Mutations in an antibody Fv modelled against the transcriptional activator HlyU

The starting design is an antibody Fv that sits across a helix and the neighbouring loops and strands of HlyU, a transcriptional activator from Alphaproteobacteria. All structures and effects described here are computed predictions, and real binding may differ.

Target sequence: MAGFFSNLFGGGNKDGRPAPAETVEYNGYHITPEPLADGGQFRIAALIECDVGGERKSHQLIRADVLSDYDAAVEASLSKARQAIDQQGTALFD

Starting design: VH: QVQLVQSGAEVKKPGASVKVSCKASGYPFTNLVINWVRQAPRQGLEWMGMIFANKGDTRYAQKFKDRVTMTRDTSTSTVYMELSSLRSEDTAVYYCARRQYRSSGKLAGYWGQGTLVTVSS VL: DIVMTQTPLSLSVTPGQPASISCRSSESLVDSFGYTALYWYLHKPGQPPQLLIYLVSKRASGVPDRFSGSGSGTDFTLKISRVEAEDVGVYYCMQSVQNPHTFGGGTKVEIK

Modelled complex:
């Protein structure tokens, strides 16, 4: 049964979209996790975007927190972005 | 499609250096983190270090710190791993690897095909 | 360095039966933010390693749900609910909470 591992190994995602974007959709928002290299660690950061009144709005979330593992930093960036959306909604863009 | 394509196999003498390339394609080079992992014959996997391709920051395993240099060329979307003062125990297959967050909300793992480096007198 | 100890060294599994692989770390893998940087890879000869599980229990893209990861702190388990022929290879756990990142010694899974 070669299908699963062949697809995974050969690029199991056929995402043909070019940059930017490892963008995740959450409750109508688009979150792009962008941890920043900082002294050999990764600072928690994400770009949060949403269409509000026909206009694409954005908010750059940047935190002081750093992590040594990149994938953990990506997950933390997403988690903090989702939290900000849950707490503030479109007020993020005020 | 994300691909990592590595340079070809090399045969080196003890004391020489080797520079393995890893070209990333199918995705923007920005925010890439490339890990280098090797496997010697009859051994498990060994992490050597990583490079953040956008800014060039690096982190090396202490074991290799004095002998490894990882660099990148953003114009060609290529990272390099150079290992100097080669010894026979450096004979291994060398892999570049990255993980990429997909629109599905899950990580995908991408590995180069591997580069065999043989160190023999 | 964090030592990662895998058991067993090898498994011989009847097709369709479950398999379980243990990984124990010499130190906690929980980072300062509360994430546990523990990964599982499958390495088949002639192919690069393949990511199966990240951050203890999250399945990588395209990985079937017969693979599951669990554990906390220093003790982790990879389970395959029904082993298939394509699952044959060497399984490695890996930690990236600390430099250097370290792999377990590997567990060879083969079909009886």
């Amino acid at each position: 049964m070669a299908g699963f591992f062949s697809n995974l190994f050969g690029g199991g995602n056929k995402d043909g979209r070019p940059a930017p974007a490892e963008t995740v959709e959450y409750n109508g928002y688009h979150i792009t996790p962008e941890p920043l290299a900082d002294g050999g660690q990764f600072r928690i950061a994400a770009l949060i975007e949403c269409d509000v009144g026909g206009e694409r709005k954005s908010h750059q979330l940047i935190r002081a927190d750093v992590l040594s593992d990149y994938d953990a930093a990506v997950e933390a960036s997403l988690s903090k972005a989702r939290q900000a959306i849950d707490q503030q909604g479109t007020a993020l863009f005020d | 499609q994300v691909q990592l394509v590595q340079s070809g196999a090399e045969v080196k003498k003890p004391g020489a250096s080797v520079k393995v390339s890893c070209k990333a394609s199918g995705y923007p080079f920005t925010n890439l983190v490339i890990n280098w992992v090797r496997q010697a014959p009859r051994q498990g996997l060994e992490w050597m270090g990583m490079i953040f391709a956008n800014k060039g920051d690096t982190r090396y395993a202490q074991k290799f710190k004095d002998r490894v240099t990882m660099t990148r060329d953003t114009s060609t979307s290529t990272v390099y791993m150079e290992l100097s003062s080669l010894r026979s125990e450096d004979t291994a297959v060398y892999y570049c690897a990255r993980r990429q967050y997909r629109s599905s909300g899950k990580l995908a793992g991408y590995w180069g095909q591997g580069t065999l480096v043989t160190v023999s007198s | 360095d964090i030592v990662m100890t895998q058991t067993p060294l090898s498994l011989s599994v009847t097709p369709g039966q479950p398999a379980s692989i243990s990984c124990r770390s010499s130190e906690s893998l929980v980072d300062s933010f509360g994430y546990t940087a523990l990964y599982w890879y499958l390495h088949k000869p002639g192919q690069p390693p393949q990511l199966l599980i990240y951050l203890v229990s999250k399945r990588a893209s395209g990985v079937p749900d017969r693979f599951s990861g669990s554990g906390s702190g220093t003790d982790f388990t990879l389970k395959i609910s029904r082993v298939e022929a394509e699952d044959v290879g060497v399984y490695y756990c890996m930690q990236s909470v600390q430099n250097p990142h370290t792999f377990g010694g590997g567990t060879k899974v083969e079909i009886k």

Heavy- and light-chain residues carry the prefixes H: and L:, and target residues have none. Numbering is sequential along each chain.

On the heavy-chain side, H:Y101 lies against V24, V74 and L78, H:R99 forms a salt bridge with D71, and H:V33 and H:M50 meet F42. The light chain covers much of the stretch from D65 to K80, with L:Y39 and L:S96 hydrogen bonding to D69. This design is the first parent sequence. Each round is compared with the current parent sequence, which changes only when a mutation improves on it.

Round 1 introduces L:A37K in CDR-L1, and the prediction is a large decline in binding. The alanine rests against D69, whereas the lysine variant cannot be placed reliably on the target. Lysine would complement the aspartate's charge, but it may be too long to fit here.

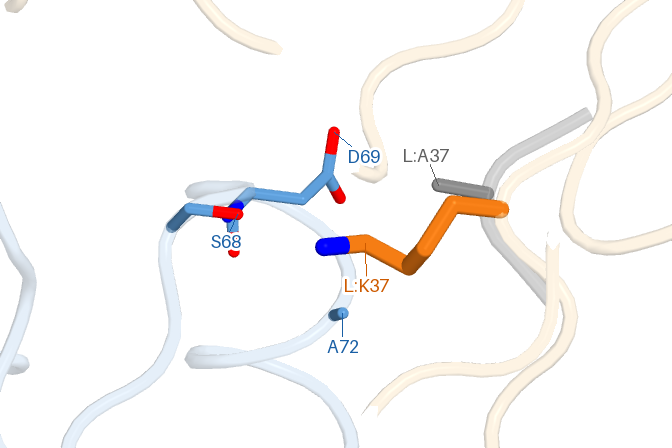
L:A37K is laid onto the earlier pose near S68, D69 and A72, with the old side chain gray, the new one orange and target residues blue. Here and below, any dashes link polar atoms that lie close in one sampled model; the text follows the consensus of the predictions, so the two can differ.

If H:F52W is introduced in CDR-H2, as in round 2, predicted binding stays about the same. Phenylalanine touches A37, and the larger tryptophan also reaches G40 and F42 in a shifted pose. Covering more of this surface brings no evident benefit, so phenylalanine stays.

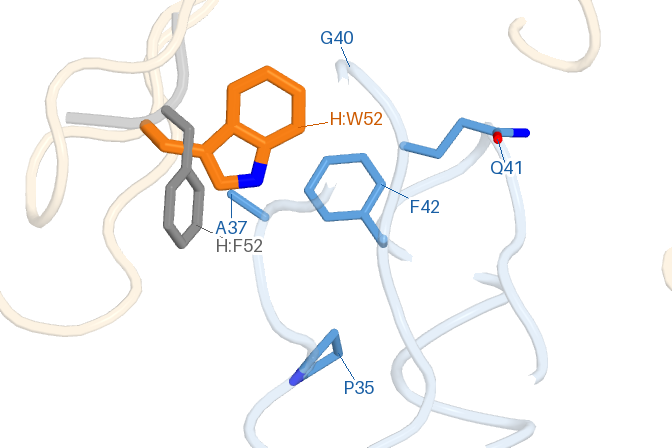
H:F52W is shown with P35, A37, G40, Q41 and F42.

In round 3, L:Y35F in CDR-L1 is expected to leave affinity essentially intact. The ring still lies along A72, E75 and A76, but the hydrogen bond to the E75 backbone is gone. The pose shifts, and the H:S103 backbone replaces H:Q100 in bonding to E22. The tyrosine hydroxyl appears dispensable.

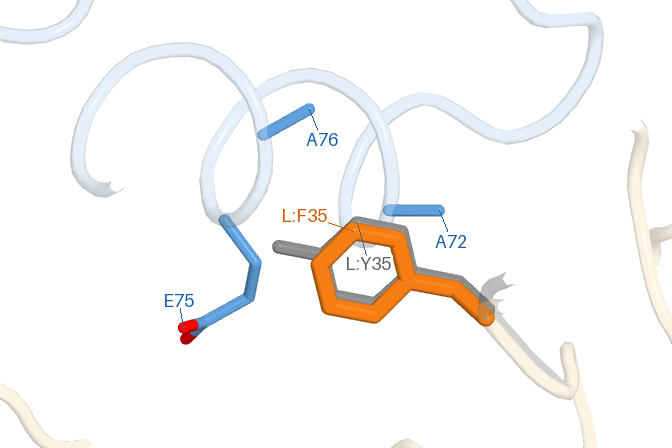
L:Y35F appears beside A72, E75 and A76, with the old binder laid onto the new pose.

Introducing L:A37I in round 4 gives no appreciable shift in predicted binding. Isoleucine contacts D69 as alanine does. As the pose adjusts, H:R99 gains a salt bridge with D69, while H:V33 leaves Y70 and H:M50 leaves F42. Some nonpolar bulk is thus tolerated, which suggests that the difficulty with lysine lies in its length or charge.

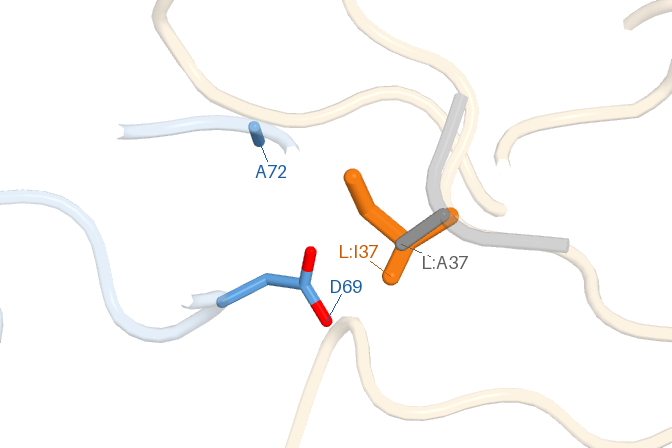
L:A37I is shown next to D69 and A72.

When H:Y101L is introduced in CDR-H3 in round 5, the computed verdict is a large improvement in binding. Leucine keeps the tyrosine's contacts with V24, V74 and L78, adds P33, and forms a backbone-to-backbone hydrogen bond with E22. A compact aliphatic side chain probably fits this hydrophobic patch better and lets the main chains pair. The accompanying change of pose costs some packing by H:Y27, H:D57 and H:R59. This variant becomes the parent sequence.

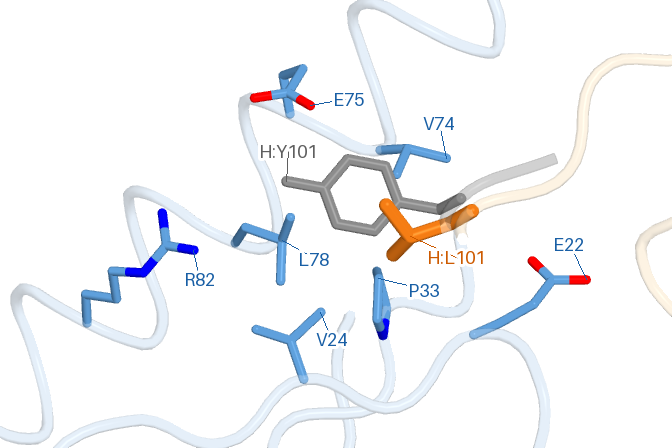
H:Y101L is shown among target residues including E22, V24, P33, V74 and L78.

In round 6, L:S96H in CDR-L3 is expected to lower affinity sharply. Serine hydrogen bonds to D69, and histidine keeps that bond while also pressing against the aspartate. The contacts alone do not explain the loss, although the shifted pose suggests that the ring is hard to accommodate.

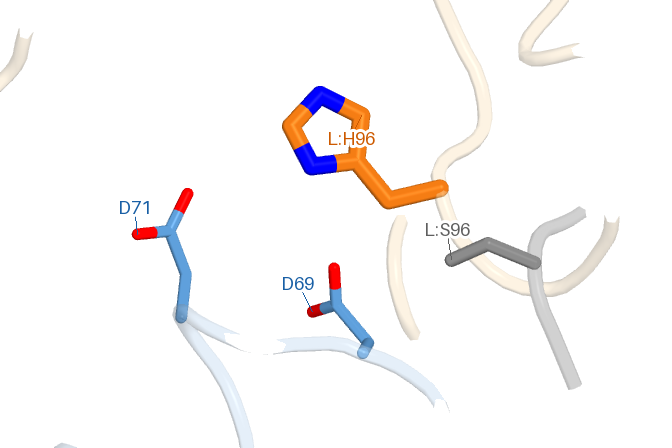
L:S96H is shown with D69 and D71.

Round 7 introduces H:R98F at the base of CDR-H3, and the result is a decline in predicted binding. In the parent sequence this arginine forms a salt bridge with E22, whereas phenylalanine makes no lasting contact with the target. H:Q100 also loses its packing against E22. H:R102 picks up a salt bridge to the same glutamate, but apparently does not make up the difference.

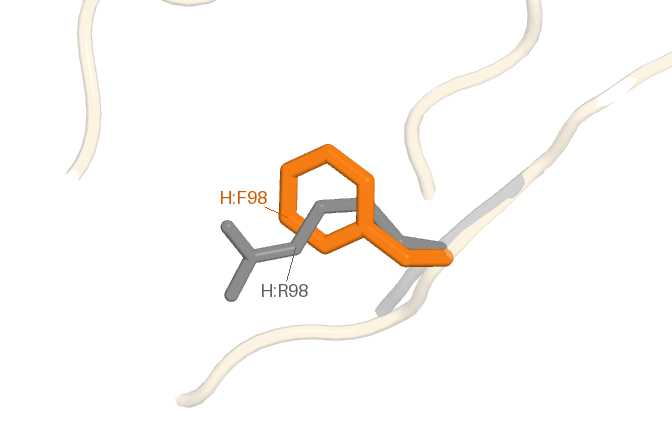
H:R98F is shown with the old binder laid onto the new pose and no target residue near enough to draw.

If L:F33L is introduced in CDR-L1, as in round 8, modelled binding improves. Phenylalanine touches I44, D65, L67, A76 and K80, while leucine retains only D65 and L67. The shrinking contact does not itself account for the gain, though a rigid ring may sit awkwardly on this partly charged surface. The mutation joins H:Y101L in the parent sequence.

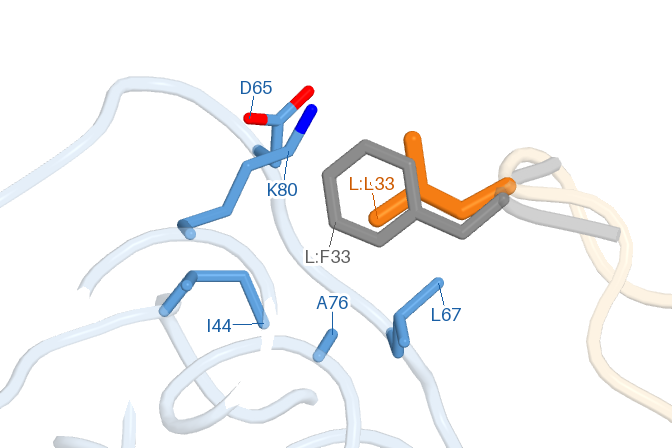
L:F33L is shown with I44, D65, L67, A76 and K80.

In round 9, L:L33G is expected to leave affinity about where it is. Glycine gives up the contacts with D65 and L67, while nearby L:D31 gains a hydrogen bond to the S68 backbone and heavy-chain packing around F42 rearranges. Either the leucine's contacts contribute little or these adjustments offset their loss. Leucine is retained.

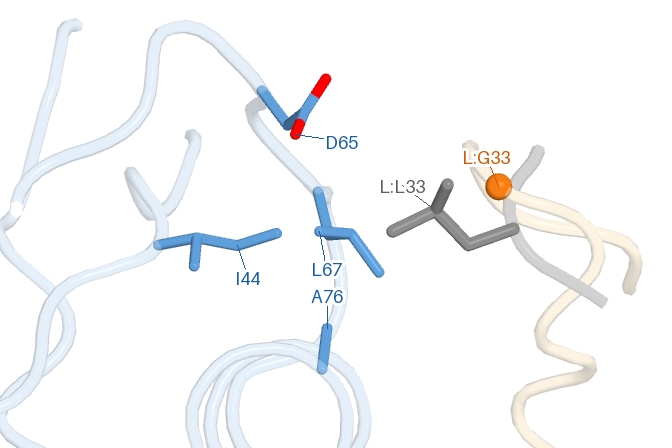
L:L33G is shown near I44, D65, L67 and A76.

Introducing L:L33H in round 10 brings a decline in computed binding. Histidine touches D65 and L67 just as leucine does. Elsewhere, L:Y39 gains a hydrogen bond to D71, but L:D31 loses its packing against L67 and H:L101 its packing against E22. With both phenylalanine and histidine trailing leucine, and glycine matching it, the position seems to disfavor aromatic rings.

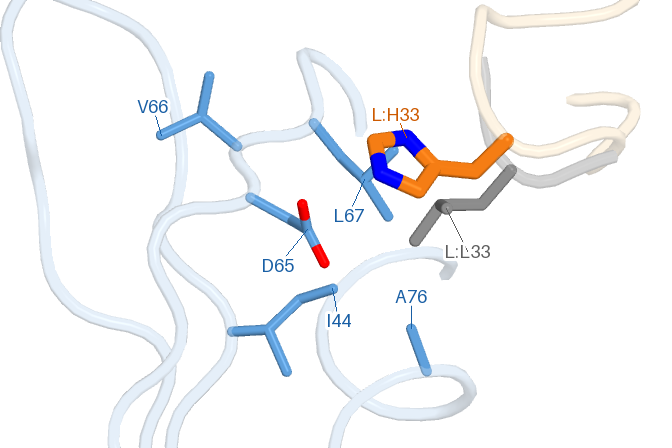
L:L33H is shown with I44, D65, V66, L67 and A76.

When H:L101D is introduced in round 11, binding is predicted to be impaired. Leucine bonds to the E22 backbone and nestles among V24, P33, V74 and L78, but aspartate holds no stable contact. The pose moves, and heavy-chain contacts with F42 and Y70 are lost as well. A carboxylate is probably costly to bury in this nonpolar patch, especially beside the negative charge of E22.

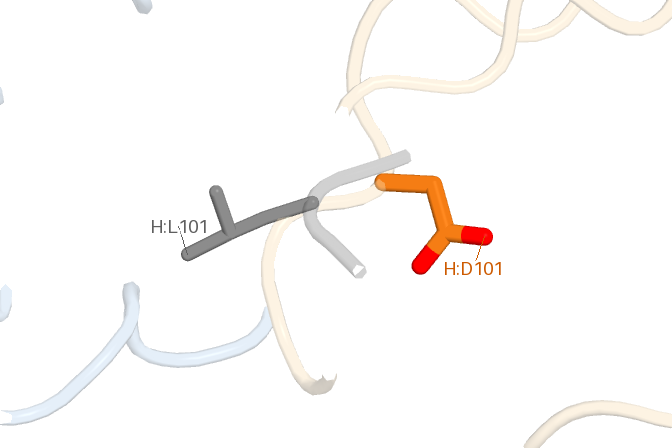
H:L101D is shown with the old binder laid onto the new pose and no target residue within drawing distance.

In round 12, H:F52Y is expected to leave affinity largely unchanged. Tyrosine keeps the contact with A37 and trades the parent sequence's packing against F42 for a hydrogen bond to the P35 backbone. Together with the tryptophan result, this suggests that these aromatic side chains serve about equally well. The mutation is not carried forward.

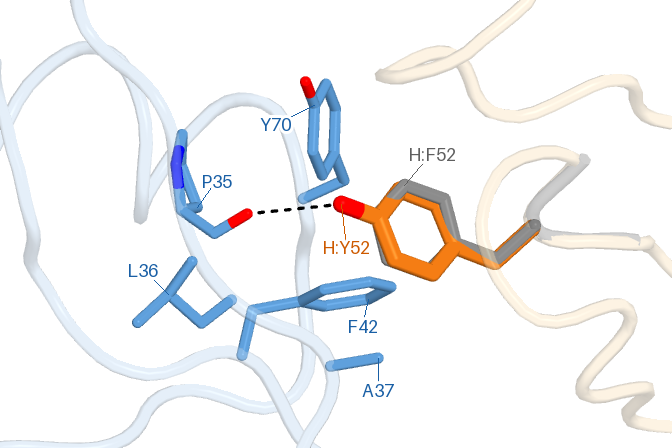
H:F52Y appears with P35, L36, A37, F42 and Y70, with the old binder laid onto the new pose.

Round 13 introduces L:Y35T, and what follows is a decline in predicted binding. Tyrosine spans A72, E75 and A76 on the helix, whereas threonine only grazes L67 and A72. Since phenylalanine is tolerated in round 3, the useful feature is probably the broad ring, which a short hydroxyl-bearing side chain cannot replace.

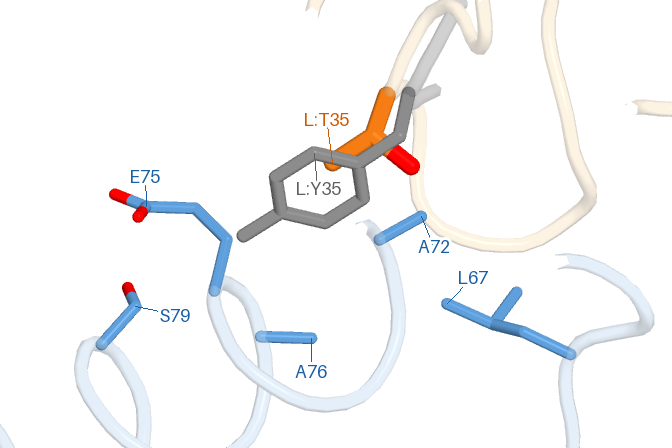
L:Y35T is shown with L67, A72, E75, A76 and S79.

If L:S96D is introduced, as in round 14, the computed verdict is severely impaired binding. Serine hydrogen bonds to D69, but the aspartate variant yields no dependable model of the complex. Repulsion between neighbouring carboxylates is a plausible cause. Taken with the histidine result, this points to a need for a small, neutral side chain.

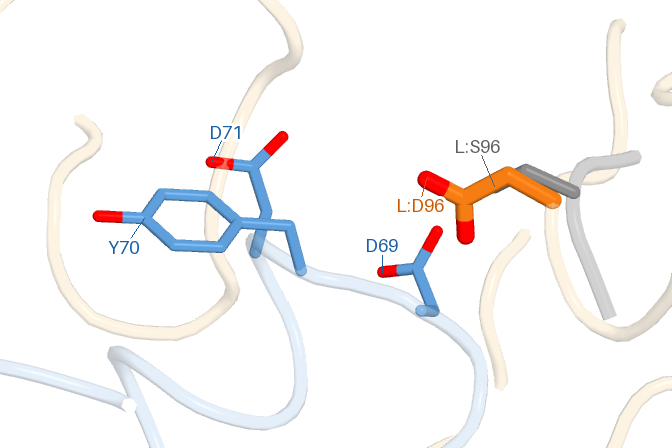
L:S96D is laid onto the earlier pose beside D69, Y70 and D71.

In round 15, L:D31E in CDR-L1 is expected to make little difference to affinity. Aspartate contacts L67, and the longer glutamate also reaches S68, hydrogen bonding to its side chain and backbone. Meanwhile, L:L33 loses contact with L67. The new bonds may only repay that loss and the cost of displacing water, and aspartate stays.

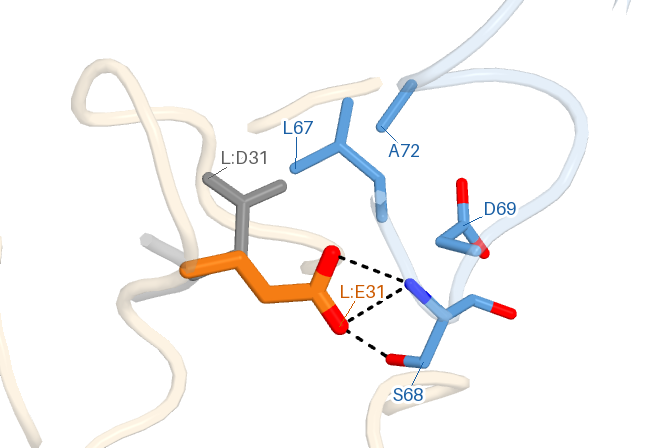
L:D31E is shown with L67, S68, D69 and A72.

Introducing L:Y39H at the end of CDR-L1 in round 16 gives an improvement in predicted binding. In the parent sequence tyrosine bonds to and rests against D69. Histidine bonds to both D69 and D71 and rests against the latter. L:Y54 and L:L55 also come into contact with D71, and H:R99 with Y70. The smaller polar ring may let the surrounding residues settle closer to the start of the helix. The mutation enters the parent sequence.

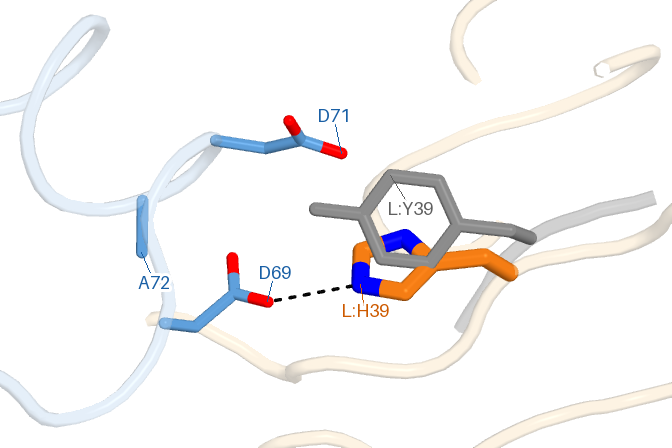
L:Y39H is shown with D69, D71 and A72.

When L:L55K is introduced in CDR-L2 in round 17, modelled binding falls steeply. Leucine lies against D71, A72 and E75, while the lysine variant has no trustworthy placement from which to read contacts. The acidic neighbours might seem to invite a positive charge, but leucine's branched, nonpolar shape may matter more against this face of the helix.

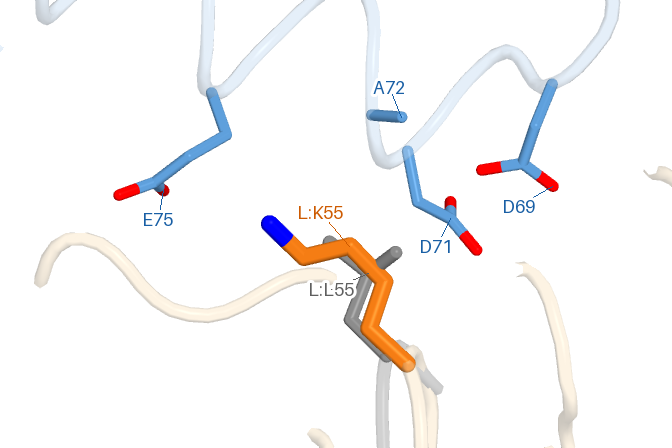
L:L55K is laid onto the earlier pose near D69, D71, A72 and E75.

In round 18, L:Q98N in CDR-L3 is expected to leave affinity much the same. Glutamine and the shorter asparagine both only brush S68, consistent with a peripheral position where the amide's reach matters little. The parent sequence is unchanged.

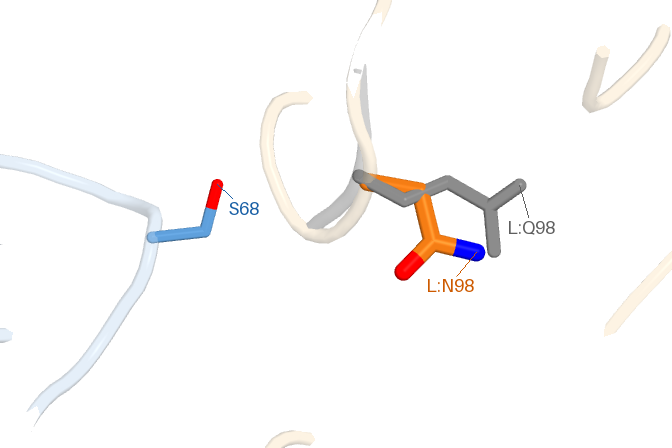
L:Q98N is shown beside S68.

The best design overall carries H:Y101L, L:F33L and L:Y39H. It has a confidently modelled interface and is predicted to bind far better than the starting design.

Final design: VH: QVQLVQSGAEVKKPGASVKVSCKASGYPFTNLVINWVRQAPRQGLEWMGMIFANKGDTRYAQKFKDRVTMTRDTSTSTVYMELSSLRSEDTAVYYCARRQLRSSGKLAGYWGQGTLVTVSS VL: DIVMTQTPLSLSVTPGQPASISCRSSESLVDSLGYTALHWYLHKPGQPPQLLIYLVSKRASGVPDRFSGSGSGTDFTLKISRVEAEDVGVYYCMQSVQNPHTFGGGTKVEIK

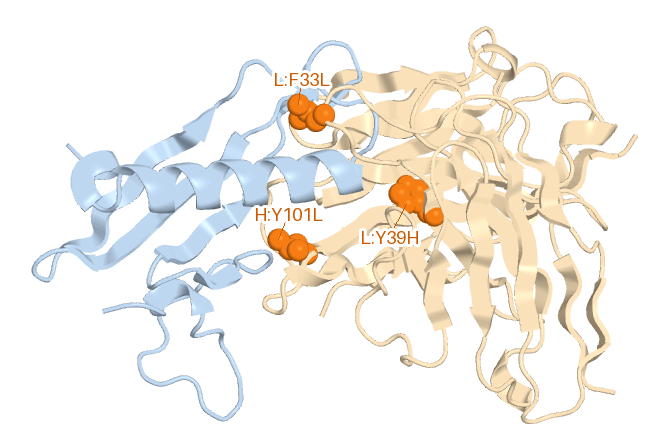
The whole final complex is shown with the target pale blue, the binder pale orange and the side chains that differ from the start as orange spheres.

Against this target, the predictions favor a binder that engages both the hydrophobic patch of V24, P33, V74 and L78 and the acidic pair D69 and D71. At the patch, leucine is preferred at H:101 over tyrosine or aspartate, with its backbone bonded to E22 and H:R98 supplying a salt bridge to the same residue. At the acidic pair, the preference is for compact hydrogen-bonding groups, serine at L:96 and histidine at L:39, alongside the salt bridge from H:R99, which is not itself varied. Along the helix, an aromatic ring at L:35 and leucine at L:55 provide the favored packing.

The predictions allow more freedom elsewhere: leucine or glycine at L:33, alanine or isoleucine at L:37, any of the tested aromatics at H:52, and conservative changes at L:31 and L:98. They argue against rings at L:33, histidine or aspartate at L:96, and lysine at L:37 or L:55, despite the acidic surface nearby. Overall, they appear to reward a side chain that fits its site more than one that simply adds contacts or an opposite charge.